Designing a minibinder against a Paenibacillus thioredoxin

The site on this target, a thiol-disulfide isomerase-like thioredoxin from Paenibacillus, poses a mixed chemical problem: nonpolar loop residues lie among acidic and basic side chains. A binder has to cover the greasy surface without stranding charges or hydrogen-bonding groups away from water. All structures and binding effects here come from computation, and none is an experimental measurement.

Target sequence: MSVVELTSIEEIDSFIEINPLSMLYVSQEDCNVCHAIYPKLKTMLKLYPKLALARVNASQVEEITGRFLIFSVPTILIFLDGREYLREGRFVQFEQLKKQLQLLSDEV

Starting binder, a helical protein of 73 residues: DLERAIREFARVFFAAERGDPNAEERFKEVARRNRLTVREVAEIFRLAERTGDREMAENFGEFFRAYAEEAAQ

A model of the two together, with the target as the first chain:
């Protein structure tokens, strides 16, 4: 699994289109919860090599908030075949997320 | 447009998380600046609720209720 930093709305749209199963991790630099959650998420995602992971800084790509209805960080968006399937916020339920990712991985 | 209004609201919530004490007033200012009716802000609130982020939806609802009370005066 590789992690990509996306820096424009065009890169975000392309990333979602190109990858059958993808996750966007939307964060900001001054977000303590984002810093705490990301390492756990990255470790967990090693179990799901078919999932493409990208990071987006919402302060750098402000358009992402209006495009995807994002009002807080961190926001985790999961896309299947170009469509948003699931999202989680700061109180992510990791065991539930793992179950969903297993099901989605079986479909791609 | 809708995406711009949502982006402006998101800016308010991001600043609130950084400790901005004026978040509620800035929320109302966004609504006024974009000339949004109470109904239109309620529609954006419904979109926010559909995201499933309960904490964010609760915070949005608090500010929406404050805006609706102001508009009723």
């Amino acid at each position: 699994m590789s992690v990509v930093e996306l820096t424009s709305i065009e890169e975000i749209d392309s990333f979602i289109e190109i990858n059958p199963l993808s996750m966007l991790y939307v964060s900001q630099e001054d977000c303590n919860v984002c810093h705490a959650i990301y390492p756990k998420l990255k470790t967990m995602l090693k179990l799901y090599p078919k999932l493409a992971l990208a990071r987006v800084n919402a302060s750098q790509v402000e358009e992402i908030t209006g495009r995807f209805l994002i009002f807080s960080v961190p926001t985790i968006l999961i896309f299947l075949d170009g469509r948003e399937y699931l999202r989680e916020g700061r109180f992510v339920q990791f065991e539930q997320l793992k179950k969903q990712l297993q099901l989605l991985s079986d479909e791609v | 447009d809708l995406e711009r209004a949502i982006r402006e609201f998101a800016r308010v919530f991001f600043a609130a998380e950084r400790g901005d004490p004026n978040a509620e007033e800035r929320f109302k200012e966004v609504a006024r600046r974009n000339r949004l009716t109470v109904r239109e802000v309620a529609e954006i609130f419904r979109l926010a609720e559909r995201t499933g982020d309960r904490e964010m939806a609760e915070n949005f609802g608090e500010f929406f209720r404050a805006y609706a009370e102001e508009a009723a005066q």

Every change is made in the binder, and each step is built on and compared with the running best, initially the starting design.

Step 1. Glu3Ile/Phe13Val brings a large predicted loss. In the binder's first helix, Glu3 lies against target Gly66 and forms a salt bridge with target Arg67, while Phe13 contacts target Phe71. Isoleucine cannot pair with a charge and valine has less reach, but the variant has no reliable placement on the target, and neither change can be singled out.

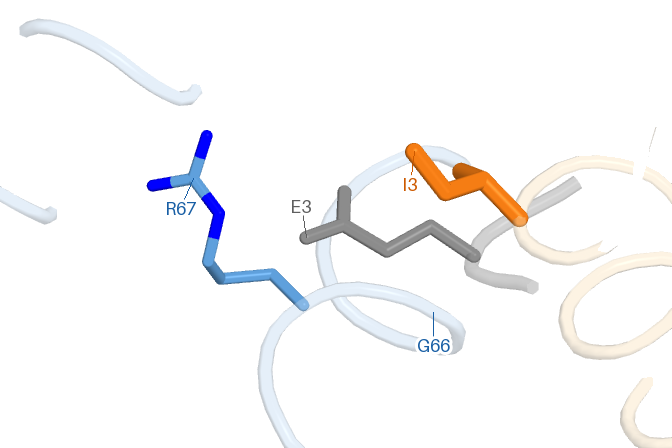
Glu3Ile near target Gly66 and Arg67, with the variant overlaid on the earlier pose, the old side chain gray, the new one orange and target residues blue. Here and below, any dashes link polar atoms that lie close in one sampled model; some don't hold up in repeat predictions, and the text doesn't count them.

Step 2. With Met56Ala, the modelled interface improves, and this becomes the running best. Met56, in the binder's fourth helix, touches target Phe71 and Ser72. Alanine keeps only the Phe71 contact, and binder Phe14 now reaches that ring too. The smaller side chain may let the target loop settle more closely against the binder.

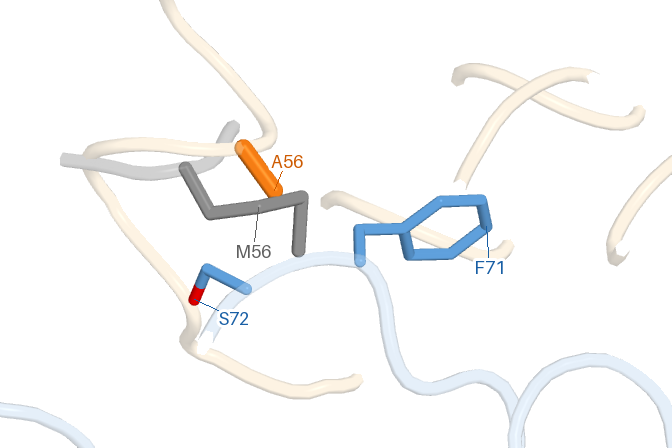
Met56Ala beside target Phe71 and Ser72.

Step 3. Asp53Leu is predicted to impair binding severely. Asp53, in the loop between the binder's third and fourth helices, hydrogen-bonds to target Ser72. Leucine cannot make that bond and may also disturb the loop, although no dependable pose emerges to show what happens.

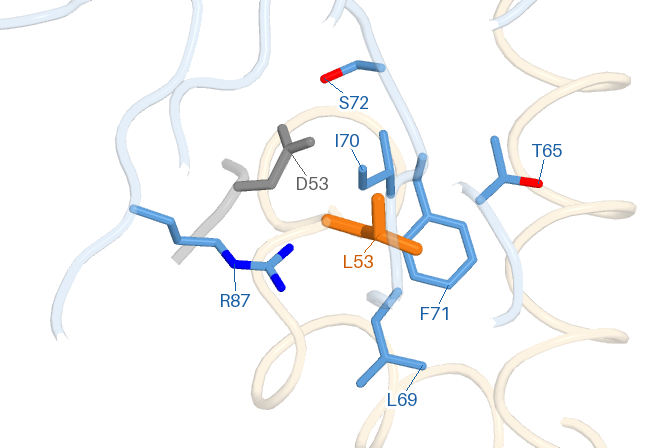
Asp53Leu, overlaid on the earlier pose, near target Phe71, Ser72 and Arg87.

Step 4. Arg7Tyr is expected to hurt badly. Arg7, in the binder's first helix, rests against target Glu62, whereas the tyrosine variant cannot be placed with confidence. A broad, rigid ring may fit poorly against this target helix.

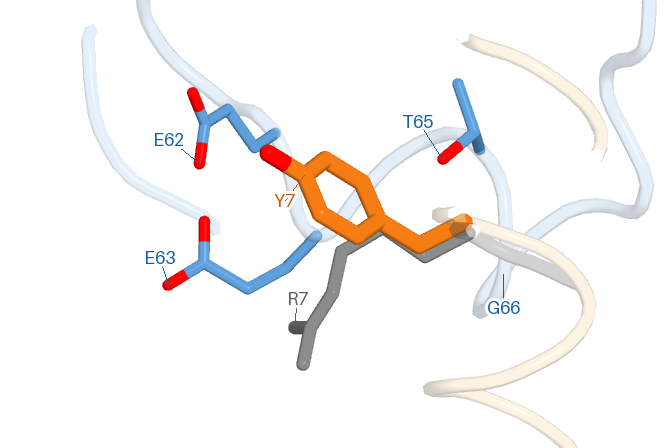
Arg7Tyr facing target Glu62, Glu63, Thr65 and Gly66.

Step 5. For Thr51Gln/Glu55Lys, the predicted effect is strongly negative. At the end of the binder's third helix, Gln51 keeps threonine's contacts with target Leu69 and Arg87 and adds a hydrogen bond to the latter. In the fourth helix, Lys55 gives up glutamate's salt bridge to target Arg90 and finds no lasting partner. A positive charge near arginine is a plausible cause, but the changes are not separated.

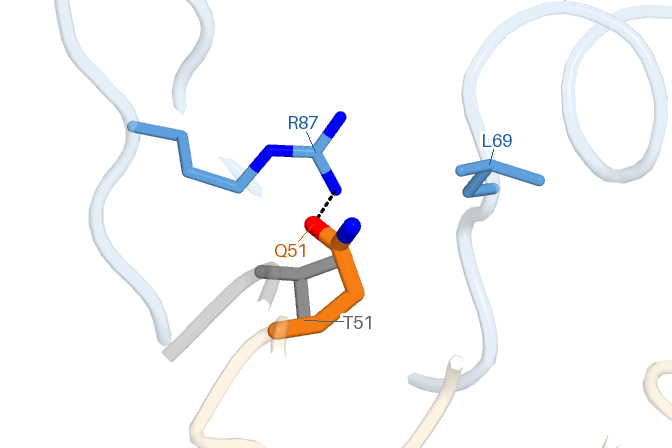
Thr51Gln beside target Leu69 and Arg87.

Step 6. Arg11Gln/Glu17Leu gives a predicted loss. Both salt bridges from these first-helix positions disappear, Arg11's with target Glu62 and Glu17's with target Arg90. Gln11 only grazes target Glu62, and Leu17 hardly reaches target Val73. Target Phe71 gains contact with binder Ile44 but loses it with binder Phe14. The polar pairings seem to go without adequate replacement.

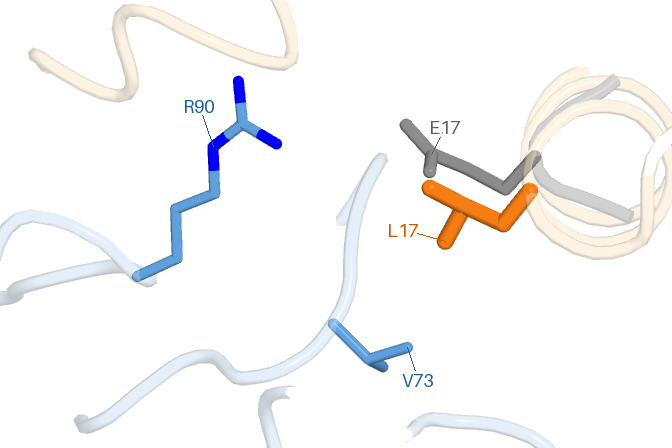
Glu17Leu near target Val73 and Arg90.

Step 7. Glu17Gln leaves predicted binding about the same and is not kept. The salt bridge to target Arg90 goes, but glutamine lies against target Ser72 and hydrogen-bonds to the backbone of target Val73. Binder Arg18 also gains a hydrogen bond to target Gln28. A neutral amide can apparently stand in for the charge here.

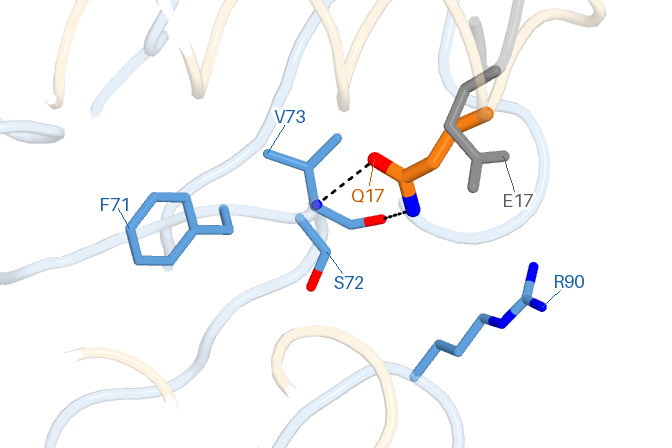
Glu17Gln with target Ser72, Val73 and Arg90.

Step 8. The change Phe14Ile is expected to hurt. From the binder's first helix, Phe14 spans target Gln28, Ala58, Thr65, Phe71, Ser72 and Val73, while isoleucine touches only Ser72 and Val73. Binder Ala10 picks up target Phe71, but binder Glu3 loses its salt bridge. The shorter, branched side chain probably leaves this hollow underfilled.

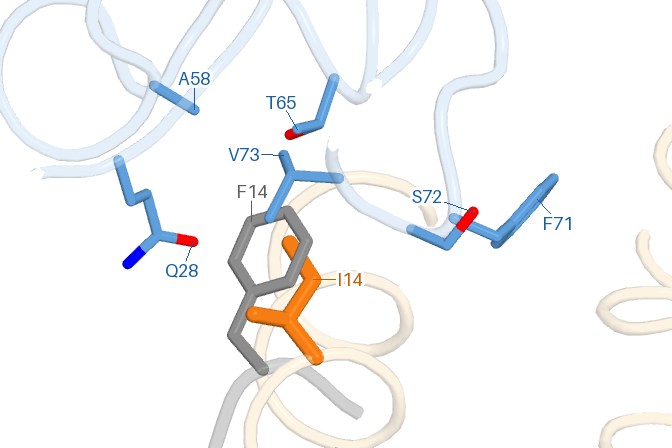
Phe14Ile among target Gln28, Ala58, Thr65, Phe71, Ser72 and Val73.

Step 9. Glu62Arg yields a predicted gain and joins Ala56 in the running best. This is the binder's own position 62, in its fourth helix, and neither side chain makes a persistent contact with the target. The contacts do not explain the gain, which might reflect overall charge or helix stability.

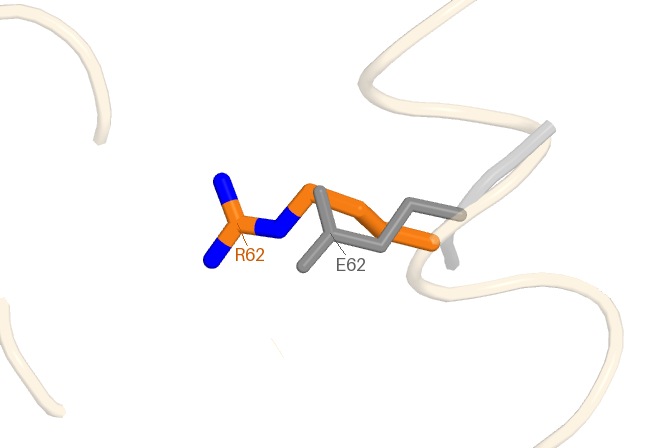
Glu62Arg on the binder, with no target residue close enough to draw.

Step 10. With Phe14Leu, the modelled interface deteriorates sharply. Leucine retains target Gln28, Ser72 and Val73 but lets go of Thr65 and Phe71, and a new hydrogen bond from binder Arg18 to target Gln28 does not compensate. As with isoleucine, being nonpolar seems insufficient without the breadth of the ring.

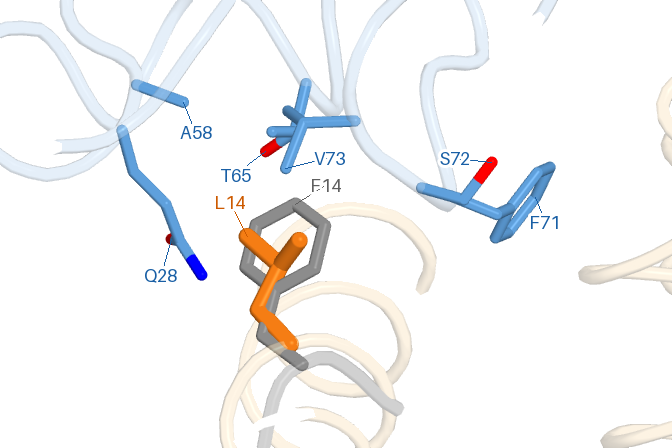
Phe14Leu among target Gln28, Thr65, Phe71, Ser72 and Val73.

Step 11. The predicted effect of Glu17Gln/Gly52Asn is negative. Gln17 again trades the salt bridge with target Arg90 for contact with target Ser72 and a bond to the backbone of target Val73. Binder position 52, in the loop after the third helix, has no stable target contact before or after. Since Glu17Gln was neutral earlier, suspicion falls on the loop change.

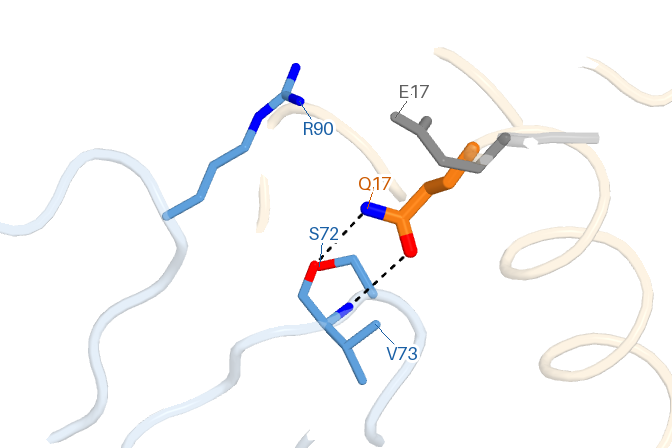
Glu17Gln near target Ser72, Val73 and Arg90.

Step 12. Gly52Asn alone is also predicted to impair binding, which supports that suspicion. Asparagine still finds no target partner, although binder Arg54 now touches target Phe91. Glycine readily adopts backbone angles that most residues resist, so the cost may lie in the shape of the binder's turn.

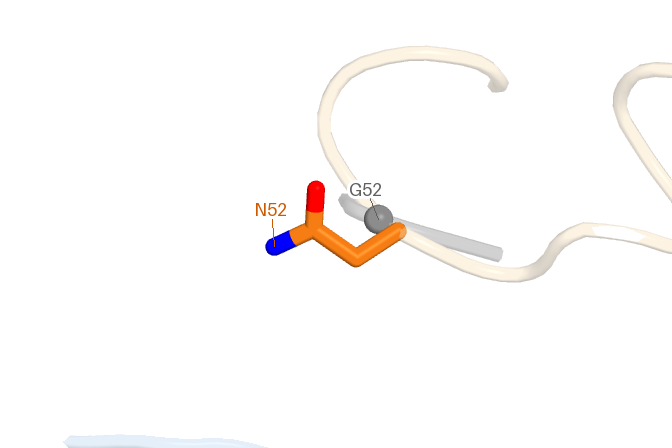
Gly52Asn in the binder loop, with no target residue near enough to show.

Step 13. Ala48Phe produces a large predicted loss. Ala48, in the binder's third helix, sits against target Phe71. The new ring touches both Phe71 and target Leu69, but binder Phe14 loses contact with target Gln28. The added bulk probably shifts the binder out of its close fit.

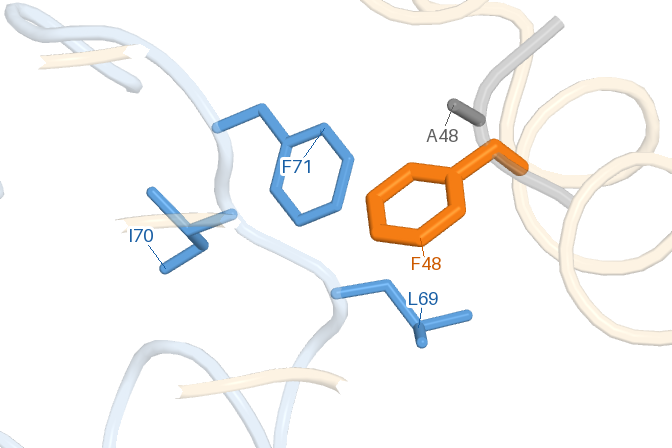
Ala48Phe beside target Leu69, Ile70 and Phe71.

Step 14. For Arg7Asn/Arg18Asp, the modelled interface deteriorates greatly. Asn7 leaves target Glu62 for Glu63 and hydrogen-bonds to target Thr65 and the backbone of Gly66, while binder Glu3 loses its salt bridge. Further along the first helix, Asp18, like the arginine before it, only brushes target Gln28 and Asp30. Putting acid near acid may be costly, though either change could be responsible.

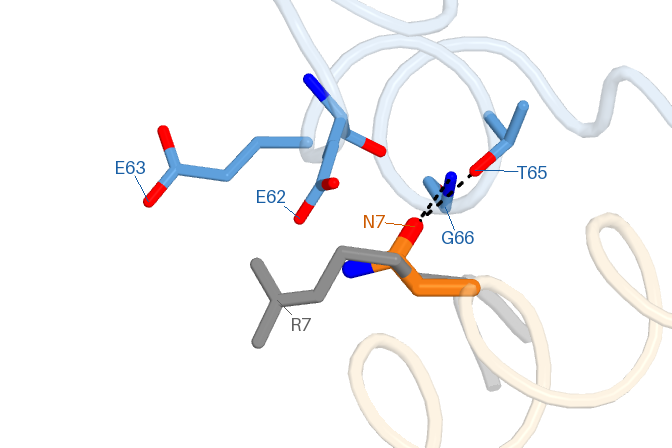
Arg7Asn facing target Glu62, Glu63, Thr65 and Gly66.

Step 15. Phe13Tyr is expected to hurt considerably. Both rings lie against target Phe71, so the contacts offer no explanation. One possibility is that the added hydroxyl is crowded, or buried without a hydrogen-bonding partner.

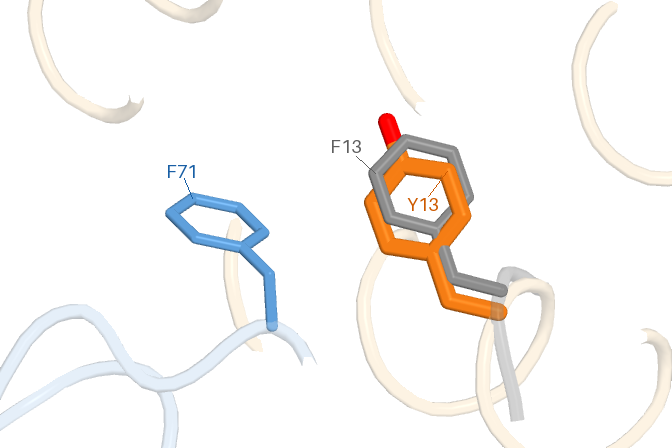
Phe13Tyr beside target Phe71.

Step 16. Arg7Val/Phe13Met is predicted to improve binding, and both changes enter the running best. Val7 keeps the contact with target Glu62, and Met13 the one with target Phe71. Binder Glu17 now touches and hydrogen-bonds to target Ser72, and binder Arg18 bonds to target Gln28. Meanwhile, binder Asp53 loses its bond to Ser72 and binder Glu55 its salt bridge. A compact valine and a flexible methionine may let the first helix seat better, but the credit cannot be divided.

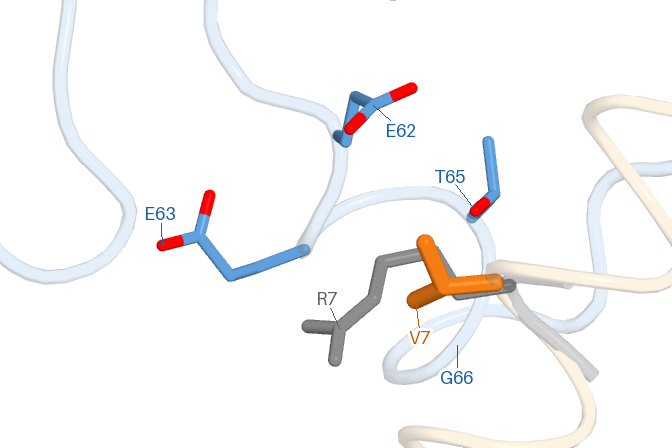
Arg7Val facing target Glu62, Glu63, Thr65 and Gly66.

Step 17. Phe9Met/Thr51Gln has a strongly negative predicted effect. Binder position 9, in the first helix, only skims target Phe71 either way, and Gln51 loosens threonine's hold on target Leu69 and Arg87. Binder Asp53 and Glu55 recover their polar bonds and Ile44 reaches target Phe71, but Met13 loses that ring and Glu17 loses target Ser72. Both variants carrying Gln51 fare very poorly, though each has a second change.

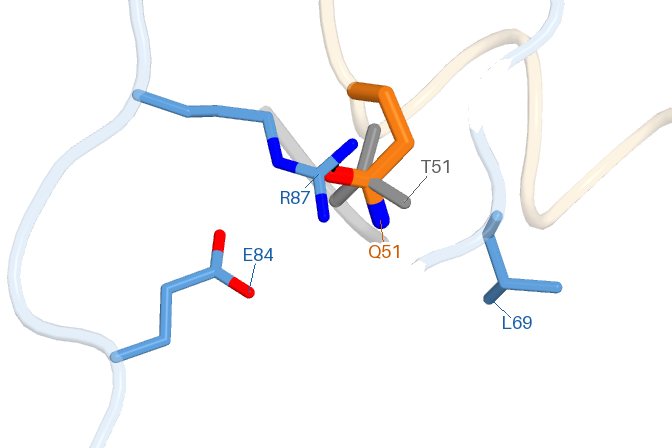
Thr51Gln near target Leu69, Glu84 and Arg87.

Step 18. Glu17Gln/Phe45Tyr gives a predicted gain and becomes the running best. Gln17 stays against target Ser72, exchanging glutamate's hydrogen bond to it and salt bridge with target Arg90 for a bond to the backbone of target Val73. Binder Glu55 pairs with Arg90 again, and binder Phe14 extends to target Ile70. Position 45, in the binder's third helix, has no lasting target contact as either residue. Glu17Gln was neutral in an earlier background, so the gain could come from Tyr45, from the new surroundings or from both.

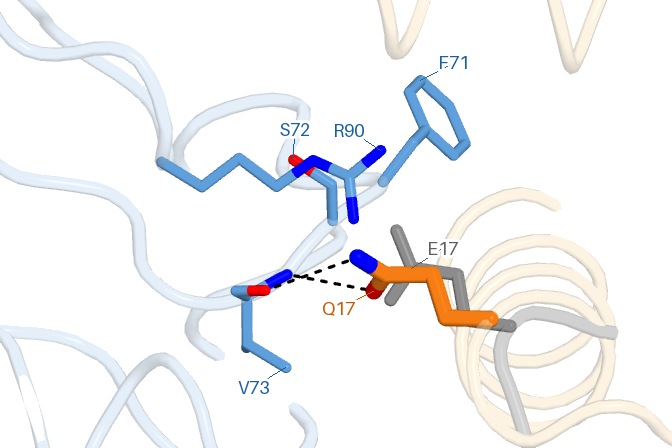
Glu17Gln with target Phe71, Ser72, Val73 and Arg90.

Step 19. Phe14Arg/Leu47Ile is predicted to impair binding greatly. Arg14 hydrogen-bonds to target Gln28, Thr65 and the backbone of Ile70 and still touches Phe71 and Ser72, but loses Ala58 and Val73. In the third helix, Ile47 keeps leucine's contact with target Leu69. Binder Ala10 and Thr51 gain target Phe71, yet binder Glu3 and Ile6 leave target Gly66, and Ile6 also leaves Leu69. Burying a charge in place of the ring is the likelier cause, although it is not isolated.

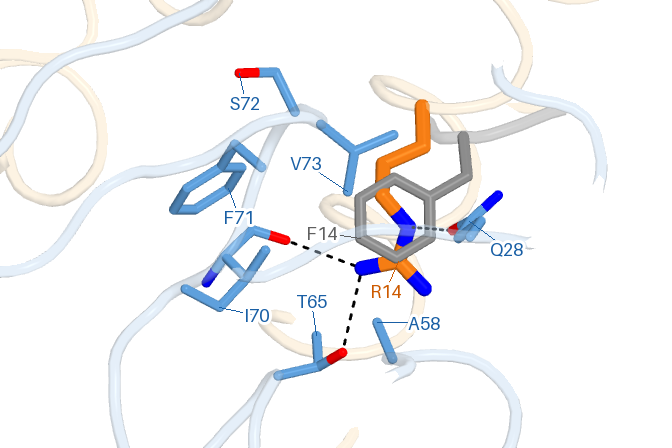
Phe14Arg among target Gln28, Ala58, Thr65, Ile70, Phe71, Ser72 and Val73.

The best design overall comes from step 18 and carries Arg7Val/Phe13Met/Glu17Gln/Phe45Tyr/Met56Ala/Glu62Arg. Its interface is confidently modelled, and its predicted binding is far better than that of the start.

Final sequence: DLERAIVEFARVMFAAQRGDPNAEERFKEVARRNRLTVREVAEIYRLAERTGDREAAENFGRFFRAYAEEAAQ

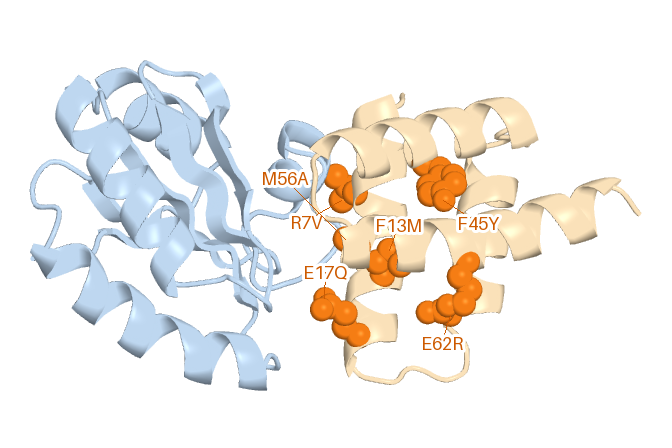
The final complex, with the target pale blue, the binder pale orange and side chains that differ from the start as orange spheres.

The predictions favor a close nonpolar fit around target Phe71, supplied by binder Ile6, Met13, Phe14, Ala48, Ala56 and Phe60, with Ile6, Leu47 and Thr51 covering target Leu69. Binder position 14 does best with phenylalanine, which spans the hollow from target Gln28 to Val73, while positions 48 and 56 do best small. Methionine at 13 is favored together with valine at 7.

Around that core, the preferred design keeps polar partners: binder Arg11 for target Glu62, Gln17 for the Val73 backbone, Arg18 for Gln28, Asp53 for Ser72 and Glu55 for Arg90. Away from the target, it retains binder Gly52 and gains Arg62 and Tyr45, for reasons that remain uncertain.

The predictions argue against aliphatic replacements at binder position 14, tyrosine at 7 or 13, a ring at 48, asparagine at 52 and leucine at 53. Arginine at 14, aspartate at 18, glutamine at 51 and lysine at 55 are suspect too, though seen only in paired changes. Extra hydrogen bonds appear in several poorer designs, so the models give little reason to pursue them at the expense of fit.